# Designing a nanobody against YoeB

The target is the putative mRNA interferase YoeB from Bacteroidota: MDIIYYDEALADIEFWKKSGNKTIQKKIQQLIIAILKDPYEGIGKPEPLKHDLSSLWSRRINREHRIIYQILNDALHIHSLRGHYK

The starting nanobody, numbered sequentially along its chain, is: QVQLVESGGGSVQAGGSLRLSCAASGYRFIGYNIGWFRQAPGKEREGVAALFTILRIPYYADSVKGRFTVSLDNAKNTVYLQMNSLKPEDTALYYCAAVNVDVVDLEEVENMDYWGQGTQVTVSA

Modelled complex:
């Protein structure tokens, strides 16, 4: 399964890179690997975004940050890797 | 069978550039962390650079920051180490190594799952 990072997600990757926060970087990688194994169950409390027609999902990085993603056309689309959605 | 093969080593004068390649067979780099390590004669092996392949976040030893760049070409399943502004102290046998994504520290040399055989880099004054 290919991984596609949207523009916001690319900016978030750059933010986490500049932060030097290896703990959060590790967590994000672990979550993405978990999504690739099973997009809808696993670590990070996967939850669908209830009011979204595009079938977006969320997993928690920590209290303040989440991954927003979706599976589309056999690819993992990463929308954002920082902040809260909603 | 997983094999890592380094290439691109050679001799160069100080200030020159080389690009090392690490190609894998039997395994995909995406989803693994890749490290470049080097060992000079009479010294211990040391970490040089690493790449988180999922996020494509590079890490560098202080001695090479700003001079070396690590990258991944996923289509070719190959990791590169671009070495610019080379110095005689960069002379060493260079190895690539791969590990599951749970290990991301250059100082965790002993935890690498797979090693290449190495490629020699020699920098003359």
């Amino acid at each position: 399964m290919d991984i596609i990072y949207y523009d916001e997600a690319l900016a978030d990757i750059e933010f986490w890179k500049k932060s030097g926060n290896k703990t959060i970087q590790k967590k994000i990688q672990q979550l993405i690997i978990a999504i690739l194994k099973d997009p809808y169950e696993g670590i990070g409390k996967p939850e669908p975004l209830k009011h979204d027609l595009s079938s977006l999902w969320s997993r928690r990085i920590n209290r303040e940050h989440r991954i927003i993603y979706q599976i589309l056309n056999d690819a993992l689309h990463i929308h954002s890797l920082r902040g809260h959605y909603k | 069978q997983v094999q890592l093969v380094e290439s691109g080593g050679g001799s160069v004068q100080a200030g020159g550039s080389l690009r090392l390649s690490c190609a894998a067979s039997g395994y995909r780099f995406i989803g693994y962390n890749i490290g470049w390590f080097r060992q000079a004669p009479g010294k211990e092996r040391e970490g040089v650079a690493a790449l988180f392949t999922i996020l494509r976040i590079p890490y560098y030893a202080d001695s090479v920051k700003g001079r070396f760049t690590v990258s991944l070409d996923n289509a070719k399943n190959t990791v590169y180490l671009q070495m610019n502004s080379l110095k005689p102290e960069d002379t060493a046998l260079y190895y690539c190594a791969a590990v599951n994504v749970d290990v991301v520290d250059l100082e965790e040399v002993e935890n690498m799952d797979y090693w290449g055989q190495g490629t020699q880099v020699t920098v003359s004054a």

All structures and binding outcomes here are computed predictions, not measurements.

1. Problem: What does Y59V do, replacing a large aromatic side chain in the binder's CDR2 with a small branched one? Solution: Predicted affinity is lower, so the starting design remains the running best. Tyr59 rests against the target's Lys22 and hydrogen-bonds to its Gln25. The mutant has no reliable modelled pose, but valine lacks both the ring and the hydroxyl, so it probably cannot reproduce those contacts.

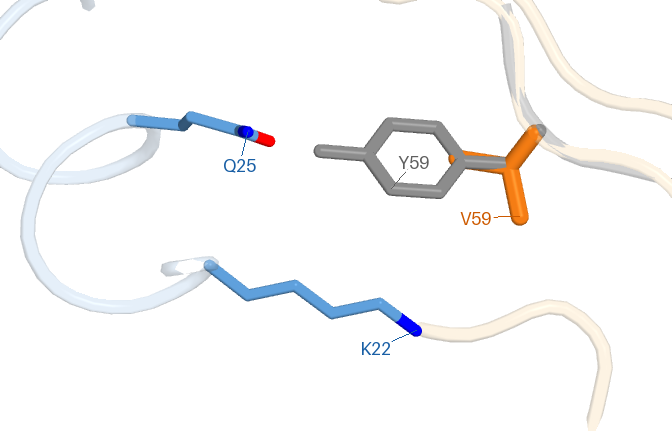
Y59V is overlaid on the earlier pose near target Lys22 and Gln25, with the old side chain in gray, the new one in orange and target residues in blue. The close-ups each come from a single predicted structure, whose polar contacts are dashed; some don't hold up in repeat predictions, and the text doesn't count them.

2. Problem: How does L55D, which puts a negative charge into CDR2, compare with the running best? Solution: It scores far below and is dropped. The binder's Leu55 nestles among target Ile13, Ile28 and Gln29, while the mutant cannot be placed with confidence. A likely reason is that aspartate offers less nonpolar surface and would have to shed water to sit beside the isoleucines.

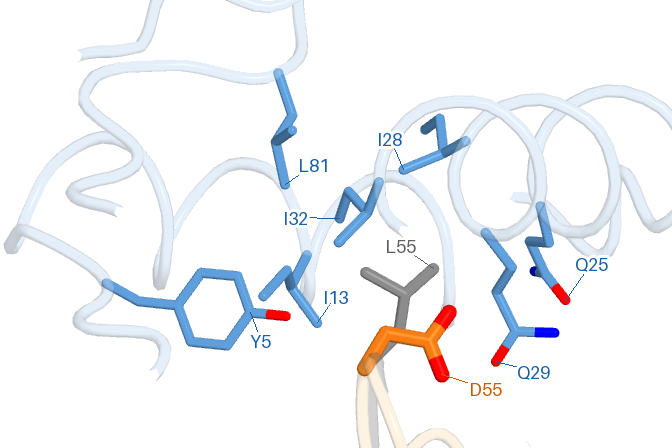
L55D is overlaid on the earlier pose among target residues including Ile13, Ile28 and Gln29.

3. Problem: What happens with Y59Q, which trades the CDR2 tyrosine for a flexible amide? Solution: Predicted affinity decreases, and tyrosine stays. The binder's Gln59 only grazes target Lys22, and the hydrogen bond to target Gln25 is gone. Being able to form hydrogen bonds seems insufficient here. The ring may both supply a packing surface and hold the polar group in place.

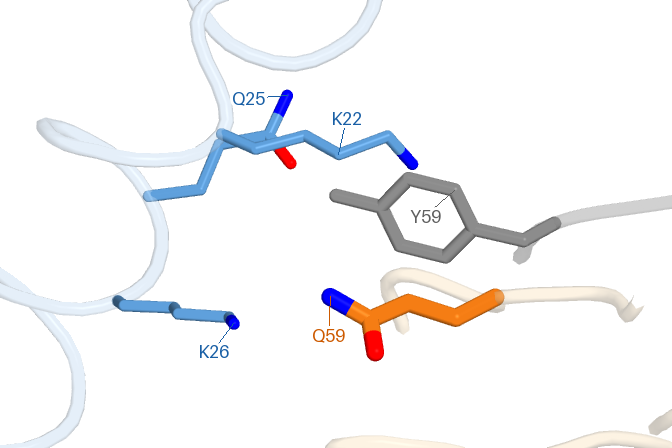
Y59Q is shown with target Lys22, Gln25 and Lys26.

4. Problem: What is the effect of V104E, which puts a negative charge into CDR3? Solution: Predicted affinity increases greatly, and this mutant becomes the running best. Val104 simply leans on target Lys26, whereas Glu104 forms a salt bridge with it and packs against target Lys22. The binder's Phe52 also gains contact with Lys22. Glutamate plausibly suits this lysine-rich stretch of helix because it combines reach with a complementary charge.

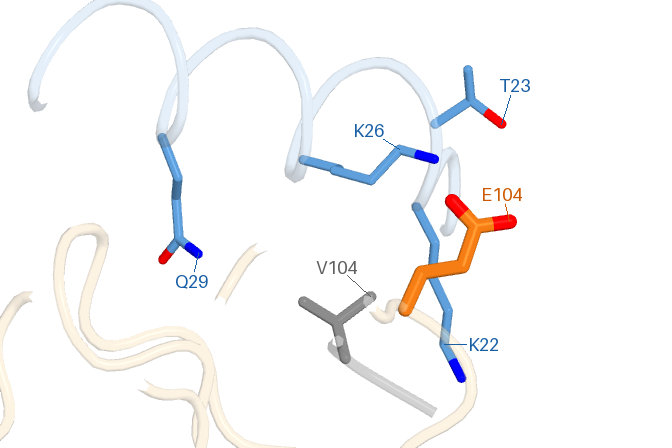
V104E is shown with target Lys22, Thr23, Lys26 and Gln29.

5. Problem: With Glu104 in place, how does E107L fare, swapping a CDR3 acid for a hydrophobic residue? Solution: Predicted affinity is higher, and the mutation is carried forward. Glu107 has a salt bridge to target Lys22, while Leu107 makes no lasting contact with the target. Elsewhere, the binder's Thr53 gains a backbone hydrogen bond to target Gln29. The loops may settle more favorably, though the local contacts do not explain the gain.

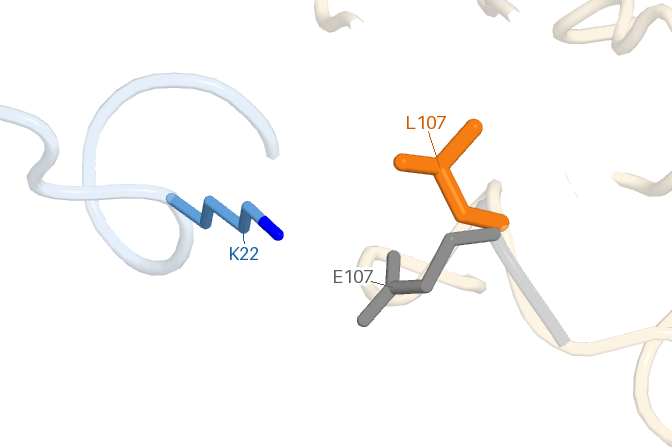
E107L is shown with target Lys22.

6. Problem: What does L55V do, keeping this CDR2 position hydrophobic but shortening it? Solution: The mutant is far inferior by the score, so leucine stays. In the running best, Leu55 touches target Ile13, Gln25, Ile28 and Gln29, and makes a backbone hydrogen bond to Gln29. With valine, no dependable pose emerges. Taken with L55D, this suggests that the site needs leucine's length and shape as well as its nonpolar character.

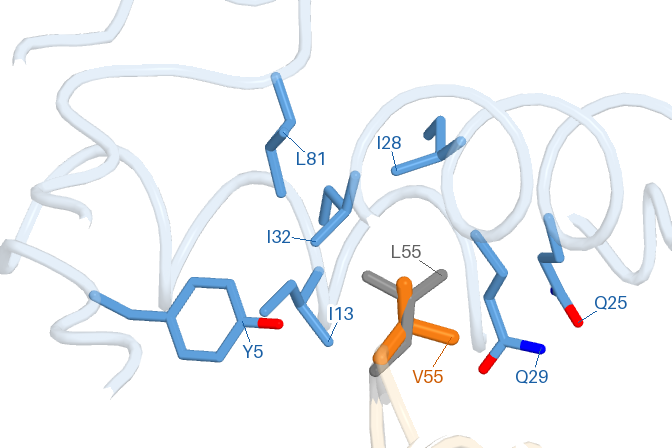
L55V is overlaid on the earlier pose among target residues including Ile13, Gln25, Ile28 and Gln29.

7. Problem: What follows from F52Y, which adds a hydroxyl to a CDR2 ring? Solution: Predicted affinity decreases sharply, and the mutation is discarded. Phe52 lies against target Lys22, Gln25 and Gln29, and Tyr52 keeps only the glutamines. The binder's Glu104 gains packing with target Lys26 but loses its hydrogen bond to the backbone of target Thr23. The backbone bond from binder Thr53 to Gln29 also disappears. Making room for the hydroxyl may disturb these neighboring interactions.

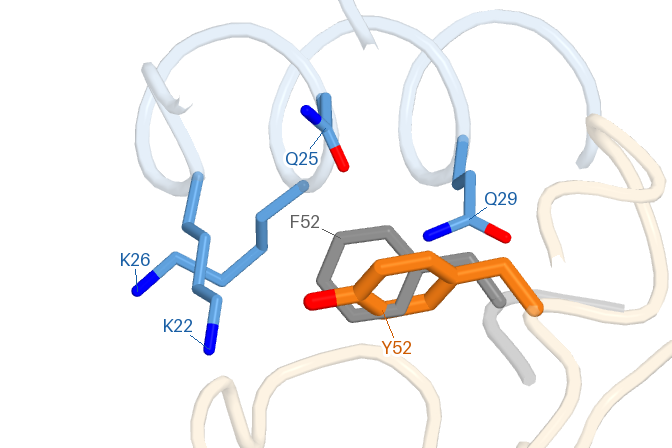
F52Y is shown with target Lys22, Gln25, Lys26 and Gln29.

8. Problem: How does D105L, another change from acid to leucine in CDR3, turn out? Solution: It scores far below the running best and is not kept. Asp105 only brushes target Lys22, and Leu105 has no persistent target contact. Yet the binder's Thr53, Ile54 and Leu55 all lose their backbone hydrogen bonds to target Gln29. The aspartate may therefore act indirectly, supporting a loop shape that lets CDR2 sit closely.

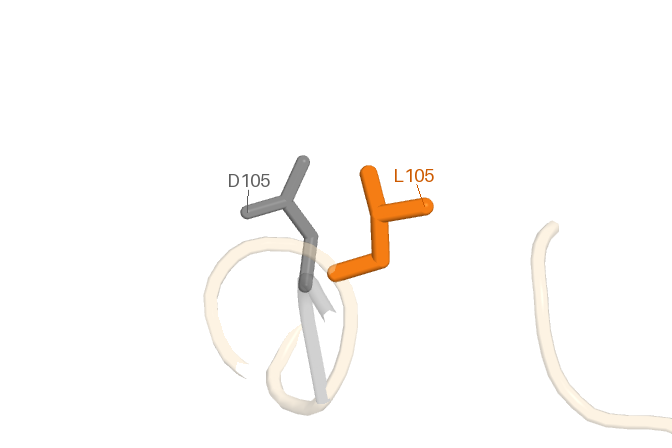
D105L is shown with the old binder overlaid on the new pose and no target residue near enough to draw.

9. Problem: What does I30M change by putting a more flexible hydrophobic residue in CDR1? Solution: Predicted affinity is about the same, and the running best keeps isoleucine. Ile30 packs against target Leu36, which Met30 only skims. Close packing at this spot seems to contribute little.

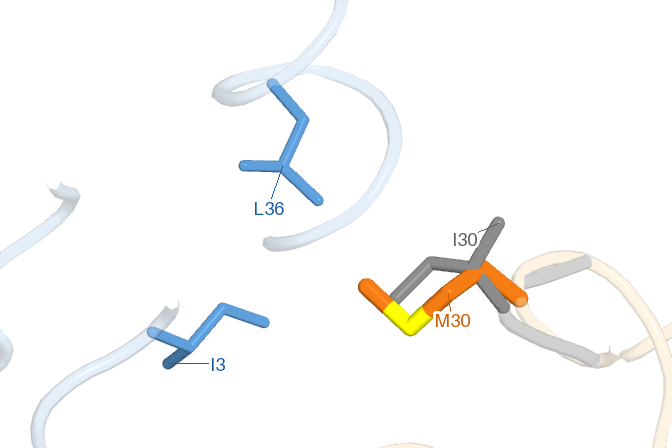
I30M is shown with target Ile3 and Leu36.

10. Problem: What happens when D113A removes a carboxylate near the end of CDR3? Solution: Predicted affinity is much lower, so aspartate stays. Asp113 has no stable contact with the target, and the mutant's pose is uncertain, so direct contacts cannot explain the result. One possibility is that the aspartate helps organize the base of the loop.

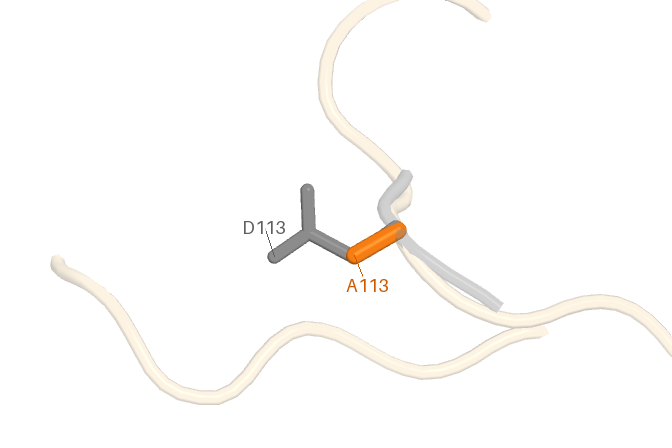
D113A is overlaid on the earlier pose, with no target residue near enough to draw.

11. Problem: How does I30Y, which brings an aromatic ring into CDR1, compare? Solution: It scores roughly level with the running best and is not adopted. Tyr30 retains the contact with target Leu36 and also reaches target Ile3. As with methionine, the packing changes while the outcome hardly moves, which suggests a tolerant position.

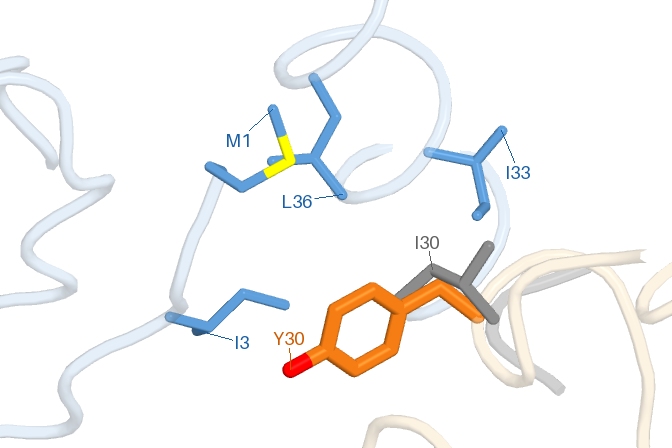
I30Y is shown with target Met1, Ile3, Ile33 and Leu36.

12. Problem: What does the same substitution do in CDR2, as I54Y? Solution: Predicted affinity decreases steeply, and isoleucine is retained. Ile54 sits against target Gln29, Ile32 and Ile33, with backbone hydrogen bonds to target Tyr5 and Gln29. Tyr54 extends to target Ile3 and Leu36 but gives up Gln29. Hydrogen bonds from binder Leu55 to Gln29 and from binder Glu104 to the backbone of target Thr23 also vanish. The bulkier ring appears to gain hydrophobic contact at the expense of the polar fit.

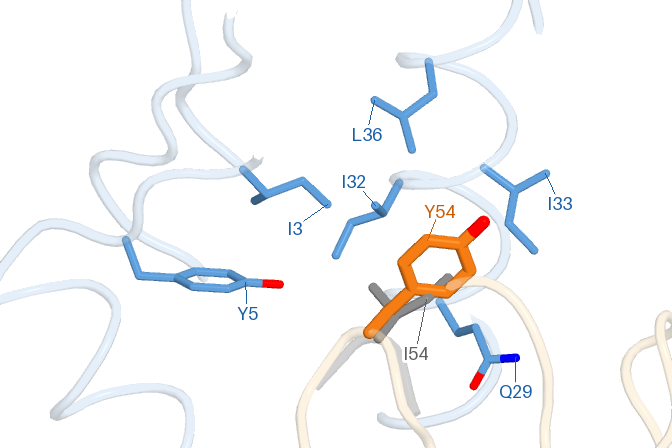
I54Y is shown with target Ile3, Tyr5, Gln29, Ile32, Ile33 and Leu36.

13. Problem: What is the effect of D102T, which replaces a CDR3 acid with a neutral polar residue? Solution: By the score, the mutant is far inferior, and the running best stands. Asp102 hydrogen-bonds to target Gln30, while Thr102 merely rests against it. A carboxylate is a good acceptor for glutamine's amide, and packing alone apparently does not make up for that bond.

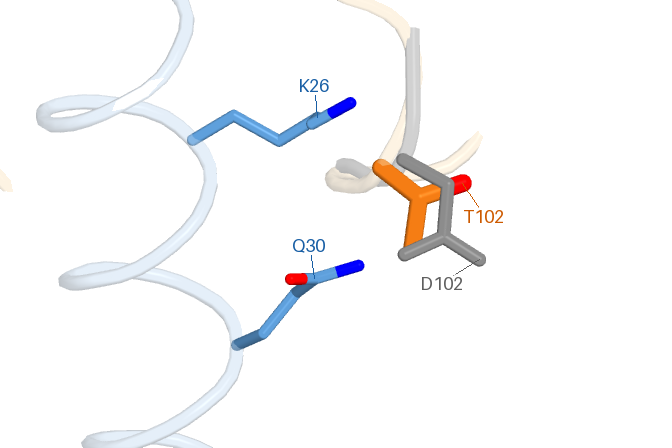
D102T is shown with target Lys26 and Gln30.

14. Problem: How does Y59R fare, placing a long, positively charged side chain in CDR2? Solution: Predicted affinity is far lower, and the mutation is set aside. Arg59 has no settled contact to replace those of tyrosine with target Lys22 and Gln25, and the binder shifts. New interactions include a salt bridge from binder Arg28 to target Asp2 and a backbone hydrogen bond from binder Arg56 to target Lys17. However, the binder's Asn33 and Thr53 lose their bonds to target Gln29, and its Phe52 leaves Gln25. Losing the ring probably matters, as with valine and glutamine, and repulsion from Lys22 may add to the cost.

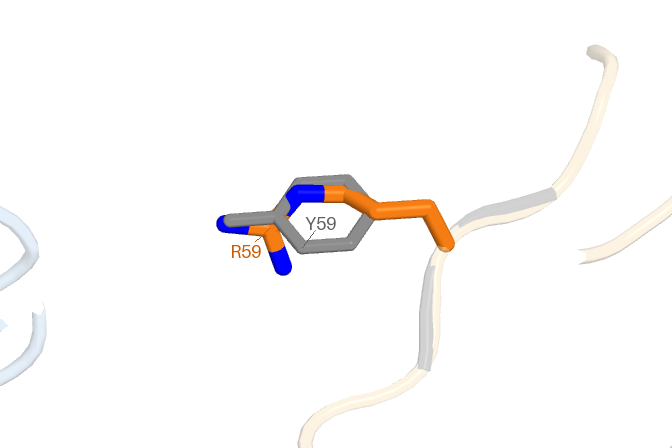
Y59R is shown with the old binder overlaid on the new pose and no target residue within drawing range.

15. Problem: What happens with T53H, which introduces an imidazole ring into CDR2? Solution: Predicted affinity is essentially unchanged, so threonine remains. Both residues make the backbone hydrogen bond to target Gln29, which may be why the side chain matters little. Extra packing of binder Tyr59 with target Gln25, and of binder Glu104 with target Thr23 and Lys26, brings no clear benefit.

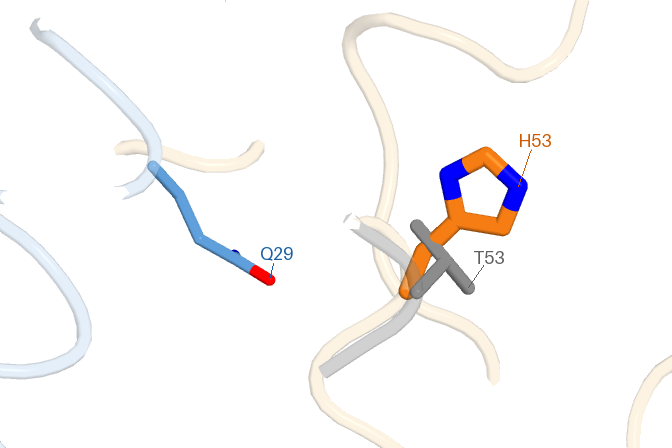
T53H is shown with target Gln29.

16. Problem: What does V103Q do, making a CDR3 side chain longer and polar? Solution: It scores above the running best and takes its place. Both Val103 and Gln103 make only glancing contact with target Lys26. The binder's Tyr59 gains packing with target Gln25, while its Glu104 gains packing with Lys26 and loses the hydrogen bond to the backbone of target Thr23. Similar packing gains accompany T53H without benefit, so the contacts leave the improvement unexplained. Glutamine may simply suit a position exposed to water.

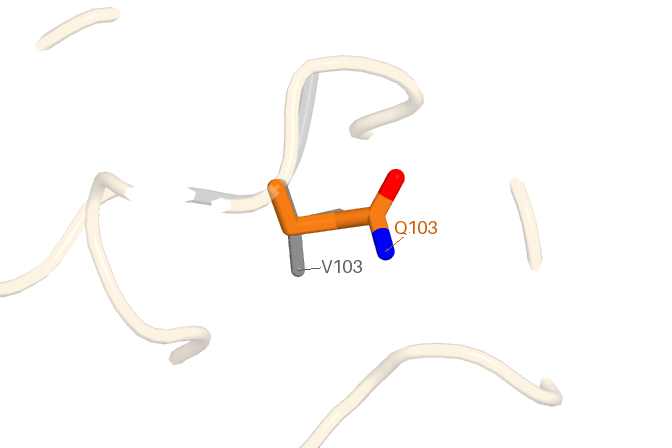
V103Q is shown with no target residue near enough to draw.

The overall best design carries V103Q, V104E and E107L. It has a confidently modelled interface and far higher predicted affinity than the start.

Its sequence is: QVQLVESGGGSVQAGGSLRLSCAASGYRFIGYNIGWFRQAPGKEREGVAALFTILRIPYYADSVKGRFTVSLDNAKNTVYLQMNSLKPEDTALYYCAAVNVDQEDLLEVENMDYWGQGTQVTVSA

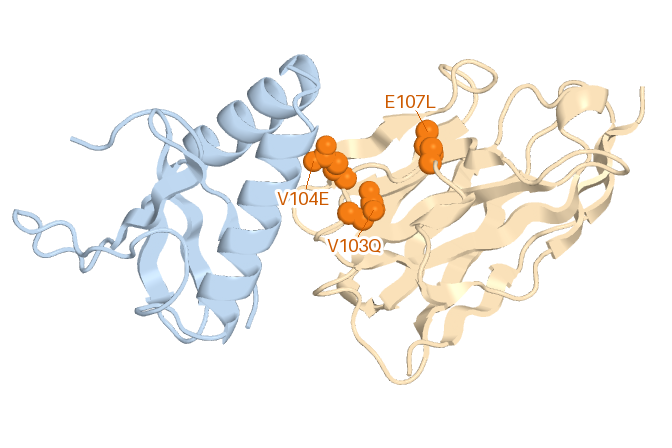
The final complex is shown with the target in pale blue, the binder in pale orange and the side chains changed by V103Q, V104E and E107L as orange spheres.

The predictions favor a binder whose CDR2 fits closely against the target's helical surface from Lys22 to Ile33. On the binder, that means aliphatic side chains of the existing size at Ile54 and Leu55, a ring without a hydroxyl at Phe52, and tyrosine at position 59 to pack and hydrogen-bond with target Gln25. Target Gln29 is a hub, bonding with binder Asn33 and the backbone of binder residues 53 to 55. The binder's Ile57, Pro58 and Val101 add packing, though no mutant tests them.

In CDR3, the predictions favor glutamate at 104, facing target Lys22 and Lys26, and aspartate at 102, bonding to target Gln30. They also prefer glutamine at 103 and leucine at 107, for less evident reasons. Binder positions 30 and 53 tolerate the substitutions tried. The changes to avoid are shortening or charging Leu55, enlarging Phe52 or Ile54, replacing Tyr59, and removing the aspartates at 102, 105 or 113, even though the last two have little or no contact with the target.